# Shaping a nanobody against a DUF4259 protein

The target is a bacterial DUF4259 domain-containing protein, possibly a single domain of a longer chain. Its binding site is mostly helical, with adjoining loops, and mixes nonpolar side chains with charged ones.

Target sequence: MGTWDADSFGNDTACDWTYGLEKVKDLRYVEQTLDQVLACGSNQSVPAEVAECAVAAAEVVARLKGNWGIENSYSETVDNWVRARRLTPPSALVAKAVAALERIVVEPSELLNLWTEGGEDSNGWVDTVAELRARVAR

Starting nanobody (VHH): QLQLVESGGGLVQAGGSMRLSCAASGSVSDYFMGWHRQAPGKQRELVAAIIYESTYYDDSVKGRFTISRDNTKNTVYLQMNSLKVEDTAVYYCARSVGSYGDSFDYWGQGTQVTVSS

Computed backbone of the complex, before any changes:
Amino acid sequence: MGTWDADSFGNDTACDWTYGLEKVKDLRYVEQTLDQVLACGSNQSVPAEVAECAVAAAEVVARLKGNWGIENSYSETVDNWVRARRLTPPSALVAKAVAALERIVVEPSELLNLWTEGGEDSNGWVDTVAELRARVAR
Amino acid sequence: QLQLVESGGGLVQAGGSMRLSCAASGSVSDYFMGWHRQAPGKQRELVAAIIYESTYYDDSVKGRFTISRDNTKNTVYLQMNSLKVEDTAVYYCARSVGSYGDSFDYWGQGTQVTVSS
């Protein structure tokens, strides 16, 4: 198991993250996940696994706002959790999600480097993150 | 109790620039600091925020506004460029309760910004 798609749940790290989400009823797990990105300074590379989890956490924020992405078997745990909880993300949490998504597409970022090996983002991962950012912000 | 005092507001022509300051009676380091605004008849909205080196901007101000802080002066700034009439509002500085909070709990009294055409 590994990475098979540039979308938010197209990797084992994001899917494994969702099992932690099943164990909670509030937004603290989502916020803590985003804070791991934000705690990285401008000279510290964001680890790829931290960035992958932050994308999953941002999807939770977007879907709680009603701004859904692709629903498939890999997003099912998040989708069920969102429907069951019906929480409203505070504006501060939305801001953290936007800031985290913007951070992971800027160097130093391990996940950015992995997707742009060979000098370009041929799989469209940066565009996928930008689309998610728009759904979080909207 | 933490006190936040905004200053620097006033009247400015569209296209102009203005710098707001938020003087805090305590630390602004490592806190989630935000600038909000409230236009007449509208809800208060988050415009810009900073925690450590990461920043957030509402899409309506991105590229025009810059948030920054000076930890030695316990002061947060909002540099506003290319101002538009729709930027007219009372601007409030806010801080989270703790270093990693999910809400803004401490608020200033606000400073009026009026952008004339």

All structures and effects here are computed rather than measured, with each outcome reflecting how a prediction rates the interface. Residues are numbered sequentially along each chain, without an antibody numbering scheme.

At the start, all three binding loops (CDRs) reach the target. Phe32 in CDR1 rests on target Ala92 and Lys96. In CDR2, Glu53 meets target Gly41, and Tyr56 covers target Ala95 and Val98. In CDR3, Asp102 and Phe104 meet target Glu31 and Ala92, respectively. Framework Asp59 forms a salt bridge with target Arg133, as does Lys62 with target Glu102.

Every swap is in the binder. Each design is built on, and compared with, the best one so far, called the reference.

## 1. What does D102Y/S103T do in CDR3?

It is predicted to destabilize the complex greatly. Binder Asp102 lies against target Glu31 and makes a backbone hydrogen bond despite their like charges, while Ser103 only grazes target Ala92. Removing the acid might seem helpful, but the new design cannot be placed reliably, so its contacts offer no explanation.

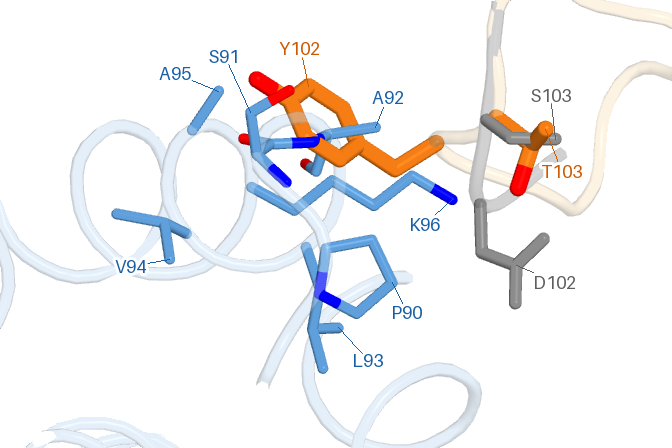
D102Y/S103T near target Pro90, Ala92 and Lys96, with old side chains gray, new ones orange and target residues blue. Each close-up shows one of several predicted models, with close polar atoms joined by dashes; the text goes by what most predictions agree on, which may be fewer bonds.

## 2. How does Y56I in CDR2 fare?

Predicted affinity decreases sharply. Binder Tyr56 covers target Ala95 and Val98, and with isoleucine no dependable binding arrangement emerges. A broad ring may span these small nonpolar residues better than a shorter, branched chain.

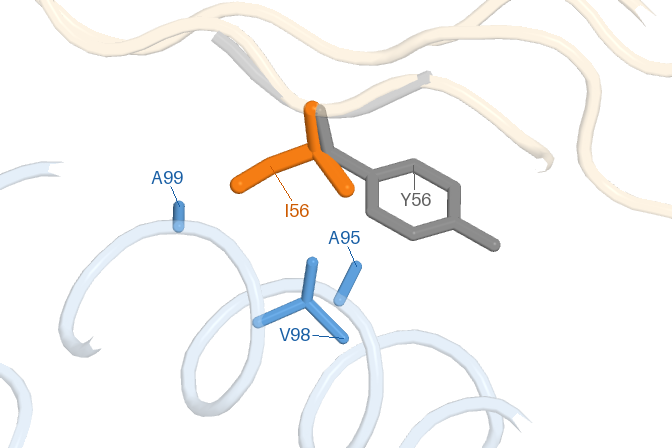
Y56I beside target Ala95, Val98 and Ala99.

## 3. What follows from S96E/S99Y in CDR3?

This design is expected to be a much stronger binder and becomes the reference. Neither serine has a steady contact, and their replacements touch only lightly, Glu96 at target Ala92 and Tyr99 at target Glu31. However, the binder shifts, bringing its Tyr100 onto target Leu27. The gain may come from this repositioning, and neither swap can be credited alone.

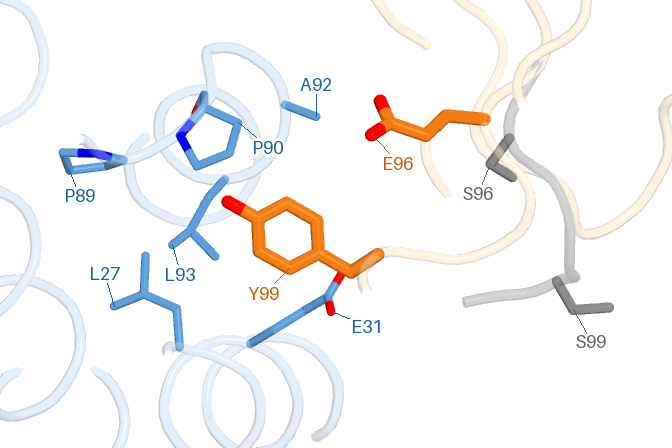
S96E/S99Y with target Leu27, Glu31 and Ala92.

## 4. What happens with F32Q/Y99F, in CDR1 and CDR3?

The pair is predicted to diminish binding severely. In the reference, binder Phe32 presses against target Ala92 and Lys96, while Tyr99 skims target Glu31. The new design's placement is uncertain. Putting a polar amide where a nonpolar ring sits is a plausible cost, though the lost tyrosine hydroxyl could also matter.

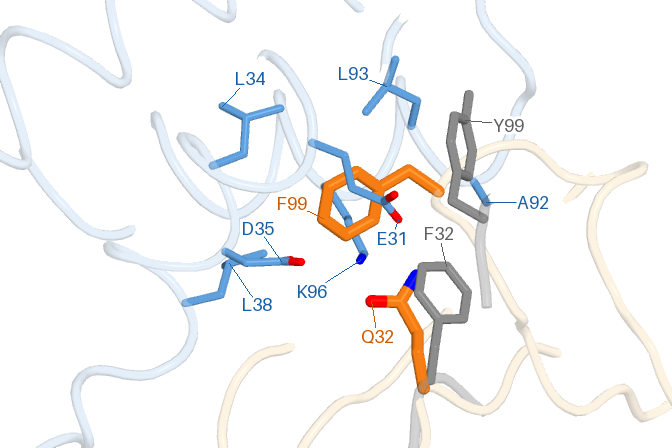
F32Q/Y99F with target Glu31, Ala92 and Lys96.

## 5. How does CDR2 respond to Y52H/S54R?

Predicted affinity falls steeply. Binder Tyr52 lies on target Leu38 and Ala39, whereas histidine hardly reaches Leu38. Ser54, in light contact with target Leu38 and Ala99, becomes an arginine pressed against target Arg103, and binder Ile51 leaves target Lys96. Charge repulsion and poorer packing may both contribute.

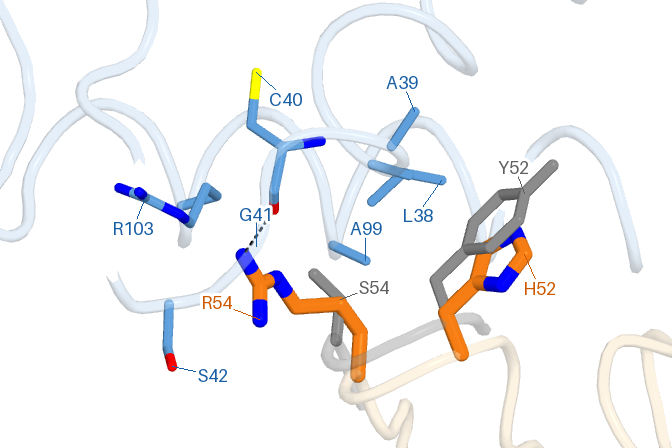
Y52H/S54R with target Leu38, Ala39 and Arg103.

## 6. What is the effect of Y99E/Y100L in CDR3?

A far weaker binder is expected. In the reference, Tyr99 brushes target Glu31 and Tyr100 spreads over target Asp26, Leu27 and Arg28. The new design has no trustworthy placement. An acid at position 99 might repel target Glu31, but two rings vanish together, leaving the cause open.

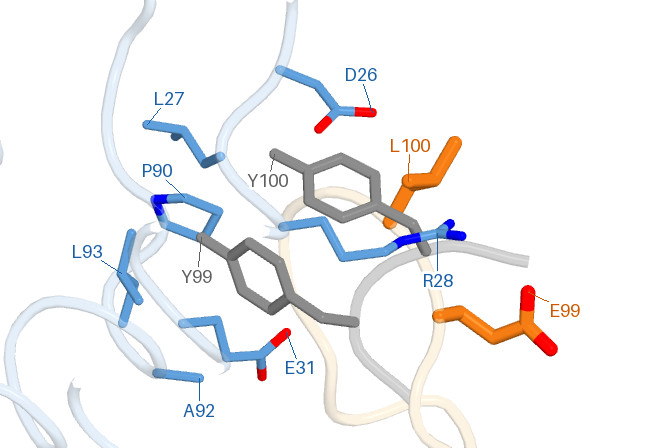
Y99E/Y100L with target Asp26, Leu27, Arg28 and Glu31.

## 7. Where does F32L/Y100R, in CDR1 and CDR3, lead?

It is predicted to destabilize the complex substantially. Leucine keeps the contacts of Phe32 with target Ala92 and Lys96, although binder Ile51 loses its own with Lys96. Arg100 trades tyrosine's packing on target Asp26, Leu27 and Arg28 for glancing contacts with Arg28 and Asp35. A looser fit in either loop could be responsible.

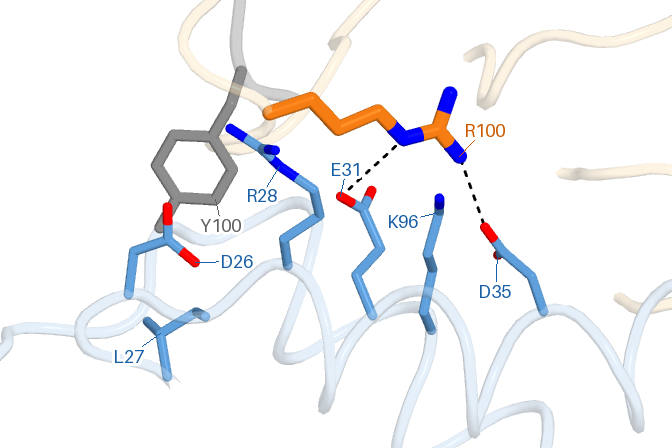
Y100R with target Leu27, Arg28 and Asp35.

## 8. What does Y52F change in CDR2?

Predicted affinity decreases. Without its hydroxyl, the ring keeps target Leu38 but exchanges Ala39 for Gly41, Ser42 and Arg103 as the binder moves. Binder Ser54 gains packing on target Ala99 and a hydrogen bond to Glu102. Meanwhile, binder Phe32, Ile51 and Glu53 lose target Ala92, Lys96 and Gly41, respectively. Tyrosine may favor a better overall orientation.

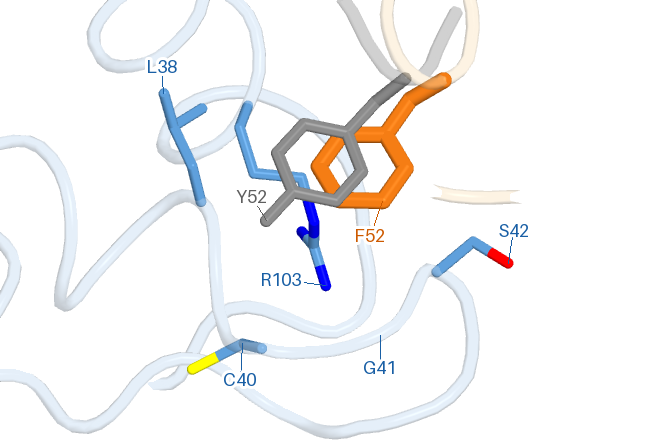
Y52F with target Leu38, Gly41, Ser42 and Arg103.

## 9. How does E96F/Y100Q in CDR3 compare?

Predicted affinity is essentially unchanged, and the reference stays. Position 96 only grazes target Ala92 with either side chain. Gln100 gives up tyrosine's packing for faint contacts with target Arg28 and Glu31, but binder Tyr99 takes over target Leu27. One ring may be compensating for the other.

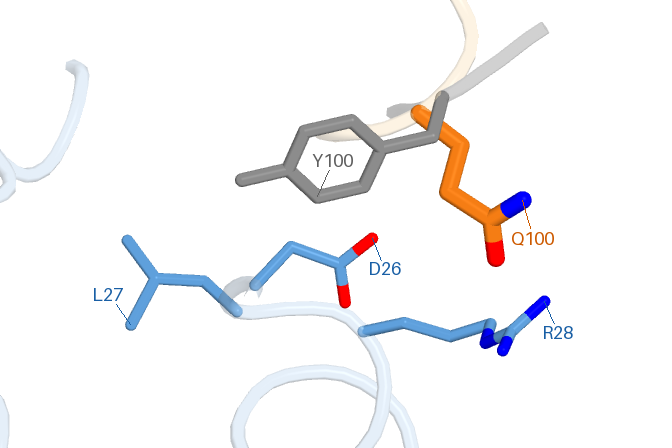
Y100Q beside target Asp26, Leu27 and Arg28.

## 10. What comes of F32W in CDR1?

This swap is predicted to diminish binding greatly. Tryptophan retains target Lys96 but sits on Ala95 instead of Ala92. Binder Ile51 loses target Lys96, and binder Tyr100 loses target Leu27. The larger ring seems to disturb packing well beyond its own position.

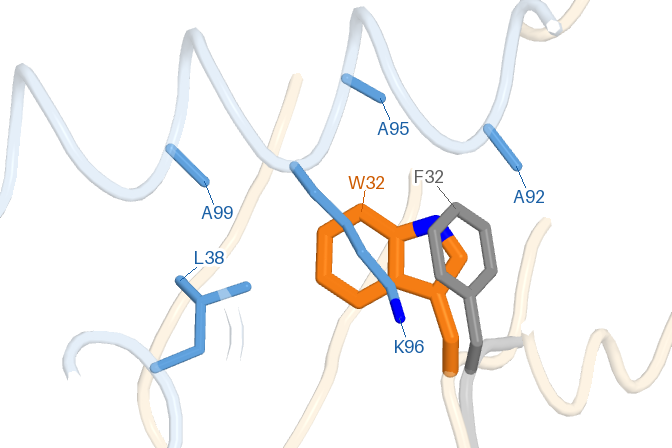
F32W with target Ala92, Ala95 and Lys96.

## 11. How does Y99F/G101R in CDR3 turn out?

The design is expected to be a much weaker binder. Phe99 skims target Glu31 just as tyrosine does, and Arg101 brushes target Pro90 where glycine has no steady contact. These contacts do not explain the drop, though the loop may need glycine's backbone freedom.

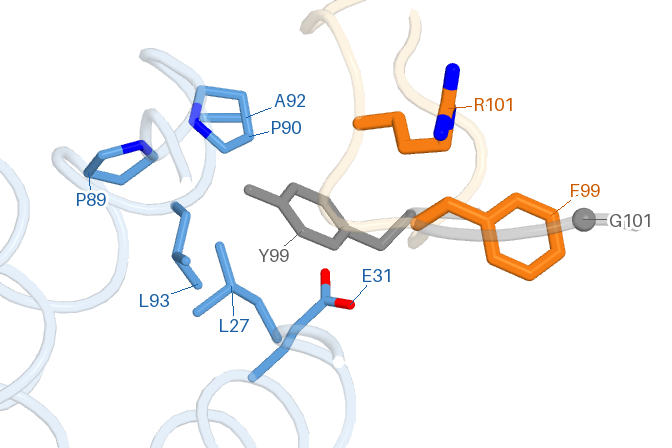
Y99F/G101R with target Glu31 and Pro90.

## 12. What does G98L/Y100L do in CDR3?

It is predicted to stabilize the complex, and this design becomes the reference. Gly98 has no lasting contact, but Leu98 nestles against target Glu31, Pro90, Ala92 and Leu93. Position 100 moves from target Asp26, Leu27 and Arg28 to Glu31 and Gln32, while binder Ile51 loses target Lys96.

Covering the nonpolar patch around target Pro90 plausibly helps, although neither swap is tested alone. Y100L also appears in design 6, a reminder that a pair's outcome need not apply to each member.

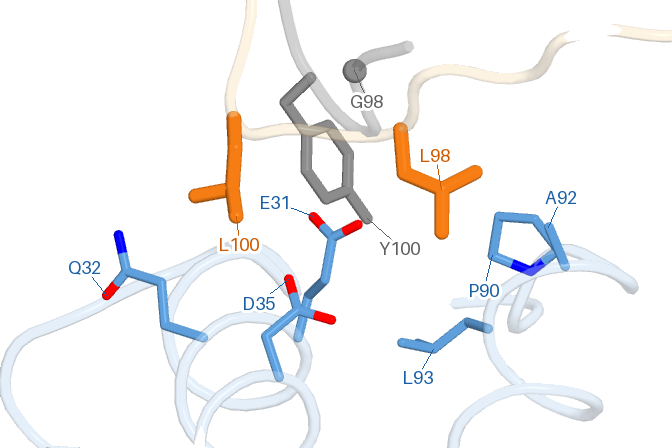
G98L/Y100L with target Glu31, Gln32, Pro90, Ala92 and Leu93.

## 13. What is the effect of S54N in CDR2?

Predicted affinity increases, and the swap is carried into the reference. Serine only brushes target Leu38 and Ala99, whereas asparagine rests against Leu38 and hydrogen-bonds to its backbone. The neutral amide apparently supplies useful reach without placing a charge near target Arg103.

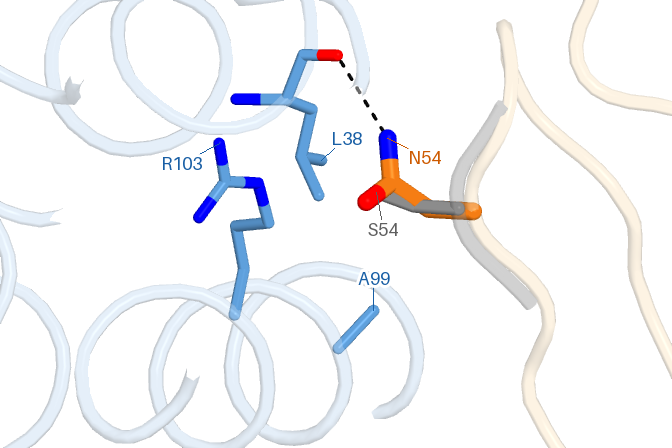
S54N with target Leu38, Ala99 and Arg103.

## 14. How does F32I in CDR1 fare?

A weaker binder is expected. Phe32 now spans target Ala92, Ala95 and Lys96, but isoleucine keeps only Lys96. Binder Ile51 picks up target Ala95 and Lys96 without making up the difference. Together with F32W, this suggests that size and shape matter here as well as hydrophobicity.

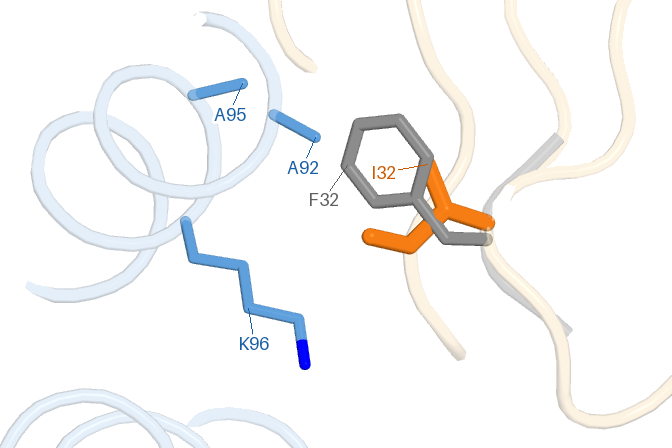
F32I beside target Ala92, Ala95 and Lys96.

## 15. What follows from N54D/L98R, in CDR2 and CDR3?

The pair is predicted to destabilize the complex severely. No reliable arrangement emerges, so only the old contacts offer clues. Unlike Asn54, aspartate has no side-chain hydrogen to donate to the backbone of target Leu38. Arginine brings a charge where Leu98 covers nonpolar target Pro90, Ala92 and Leu93. Either change could be costly.

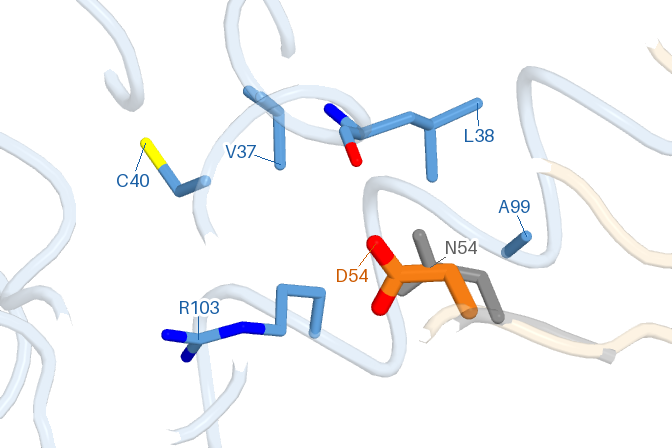
N54D with target Leu38, Ala99 and Arg103.

## 16. What happens with N54R/Y56A in CDR2?

Predicted affinity decreases sharply, and the binder's position becomes uncertain. The swaps remove the amide bonded to target Leu38 and the ring covering target Ala95 and Val98. Arginine may also repel target Arg103, as suggested in design 5, but these effects cannot be separated.

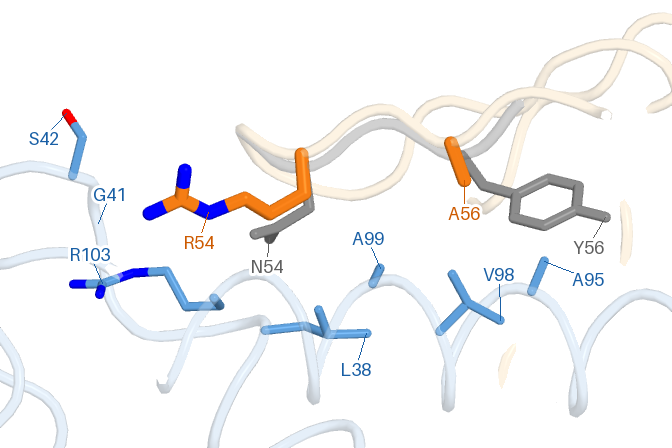
N54R/Y56A with target Leu38, Ala95, Val98 and Arg103.

## 17. What does I51F change in CDR2?

It is predicted to diminish binding. Ile51 scarcely reaches target Leu38, whereas phenylalanine presses on Leu38, Lys96 and Ala99, and binder Tyr52 gains target Asp35. However, binder Tyr99 loses its backbone hydrogen bond to target Glu31. Extra packing in CDR2 may come at the expense of the fit of CDR3.

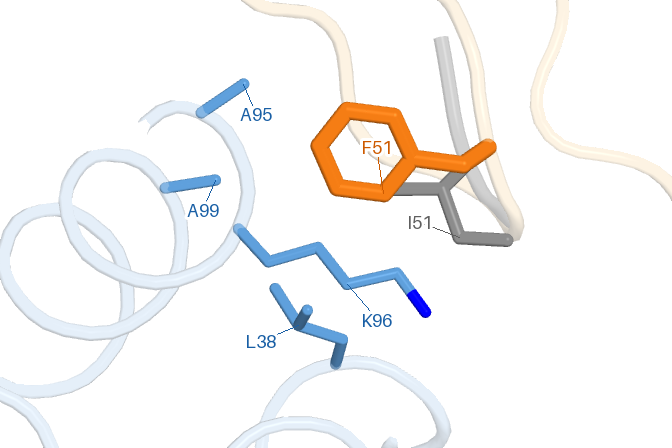
I51F with target Leu38, Lys96 and Ala99.

## What does this target want from a binder?

Design 13 is the best overall. It carries S54N/S96E/G98L/S99Y/Y100L, has a confidently modelled interface, and is expected to be a far stronger binder than the starting nanobody.

Final sequence: QLQLVESGGGLVQAGGSMRLSCAASGSVSDYFMGWHRQAPGKQRELVAAIIYENTYYDDSVKGRFTISRDNTKNTVYLQMNSLKVEDTAVYYCAREVLYLGDSFDYWGQGTQVTVSS

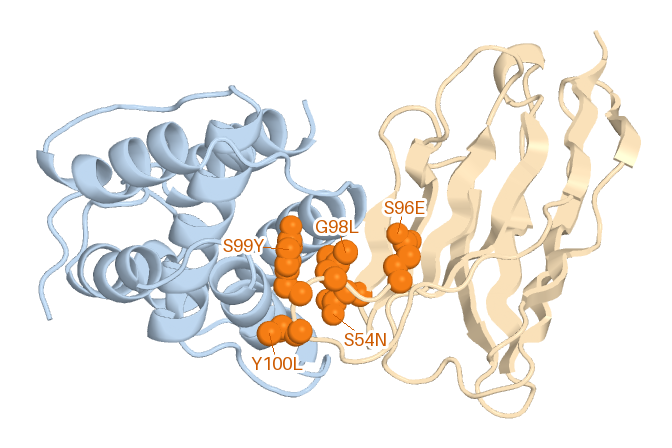
The whole final complex, with the target pale blue, the binder pale orange and side chains that differ from the start as orange spheres.

In CDR1 and CDR2, the predictions favor well-fitted rings: Phe32 on target Ala92, Ala95 and Lys96, Tyr56 on target Ala95 and Val98, and Tyr52 on target Leu38 and Ala39. They also favor a neutral amide at position 54, bonded to the backbone of target Leu38.

In CDR3, they favor a combination whose swaps arrive in pairs. Nonpolar Leu98 covers the patch around target Pro90, aromatic Tyr99 lies on target Leu27, Arg28 and Pro90, and Leu100 meets target Arg28, Glu31 and Gln32. Tyr99 and Leu100 both make backbone hydrogen bonds to target Glu31.

Several untested binder positions complete the interface. Glu53 hydrogen-bonds to target Ser42, Leu46 rests on target Ser91, and Asp59 and Lys62 keep their salt bridges with target Arg133 and Glu102.

The predictions disfavor resizing binder Phe32, removing the ring of Tyr56 or the hydroxyl of Tyr52, and enlarging Ile51 to phenylalanine. New charges at binder positions 54 and 98 through 101 also look unfavorable, though all occur alongside another swap. Added contacts appear useful only when the loops still fit the target together.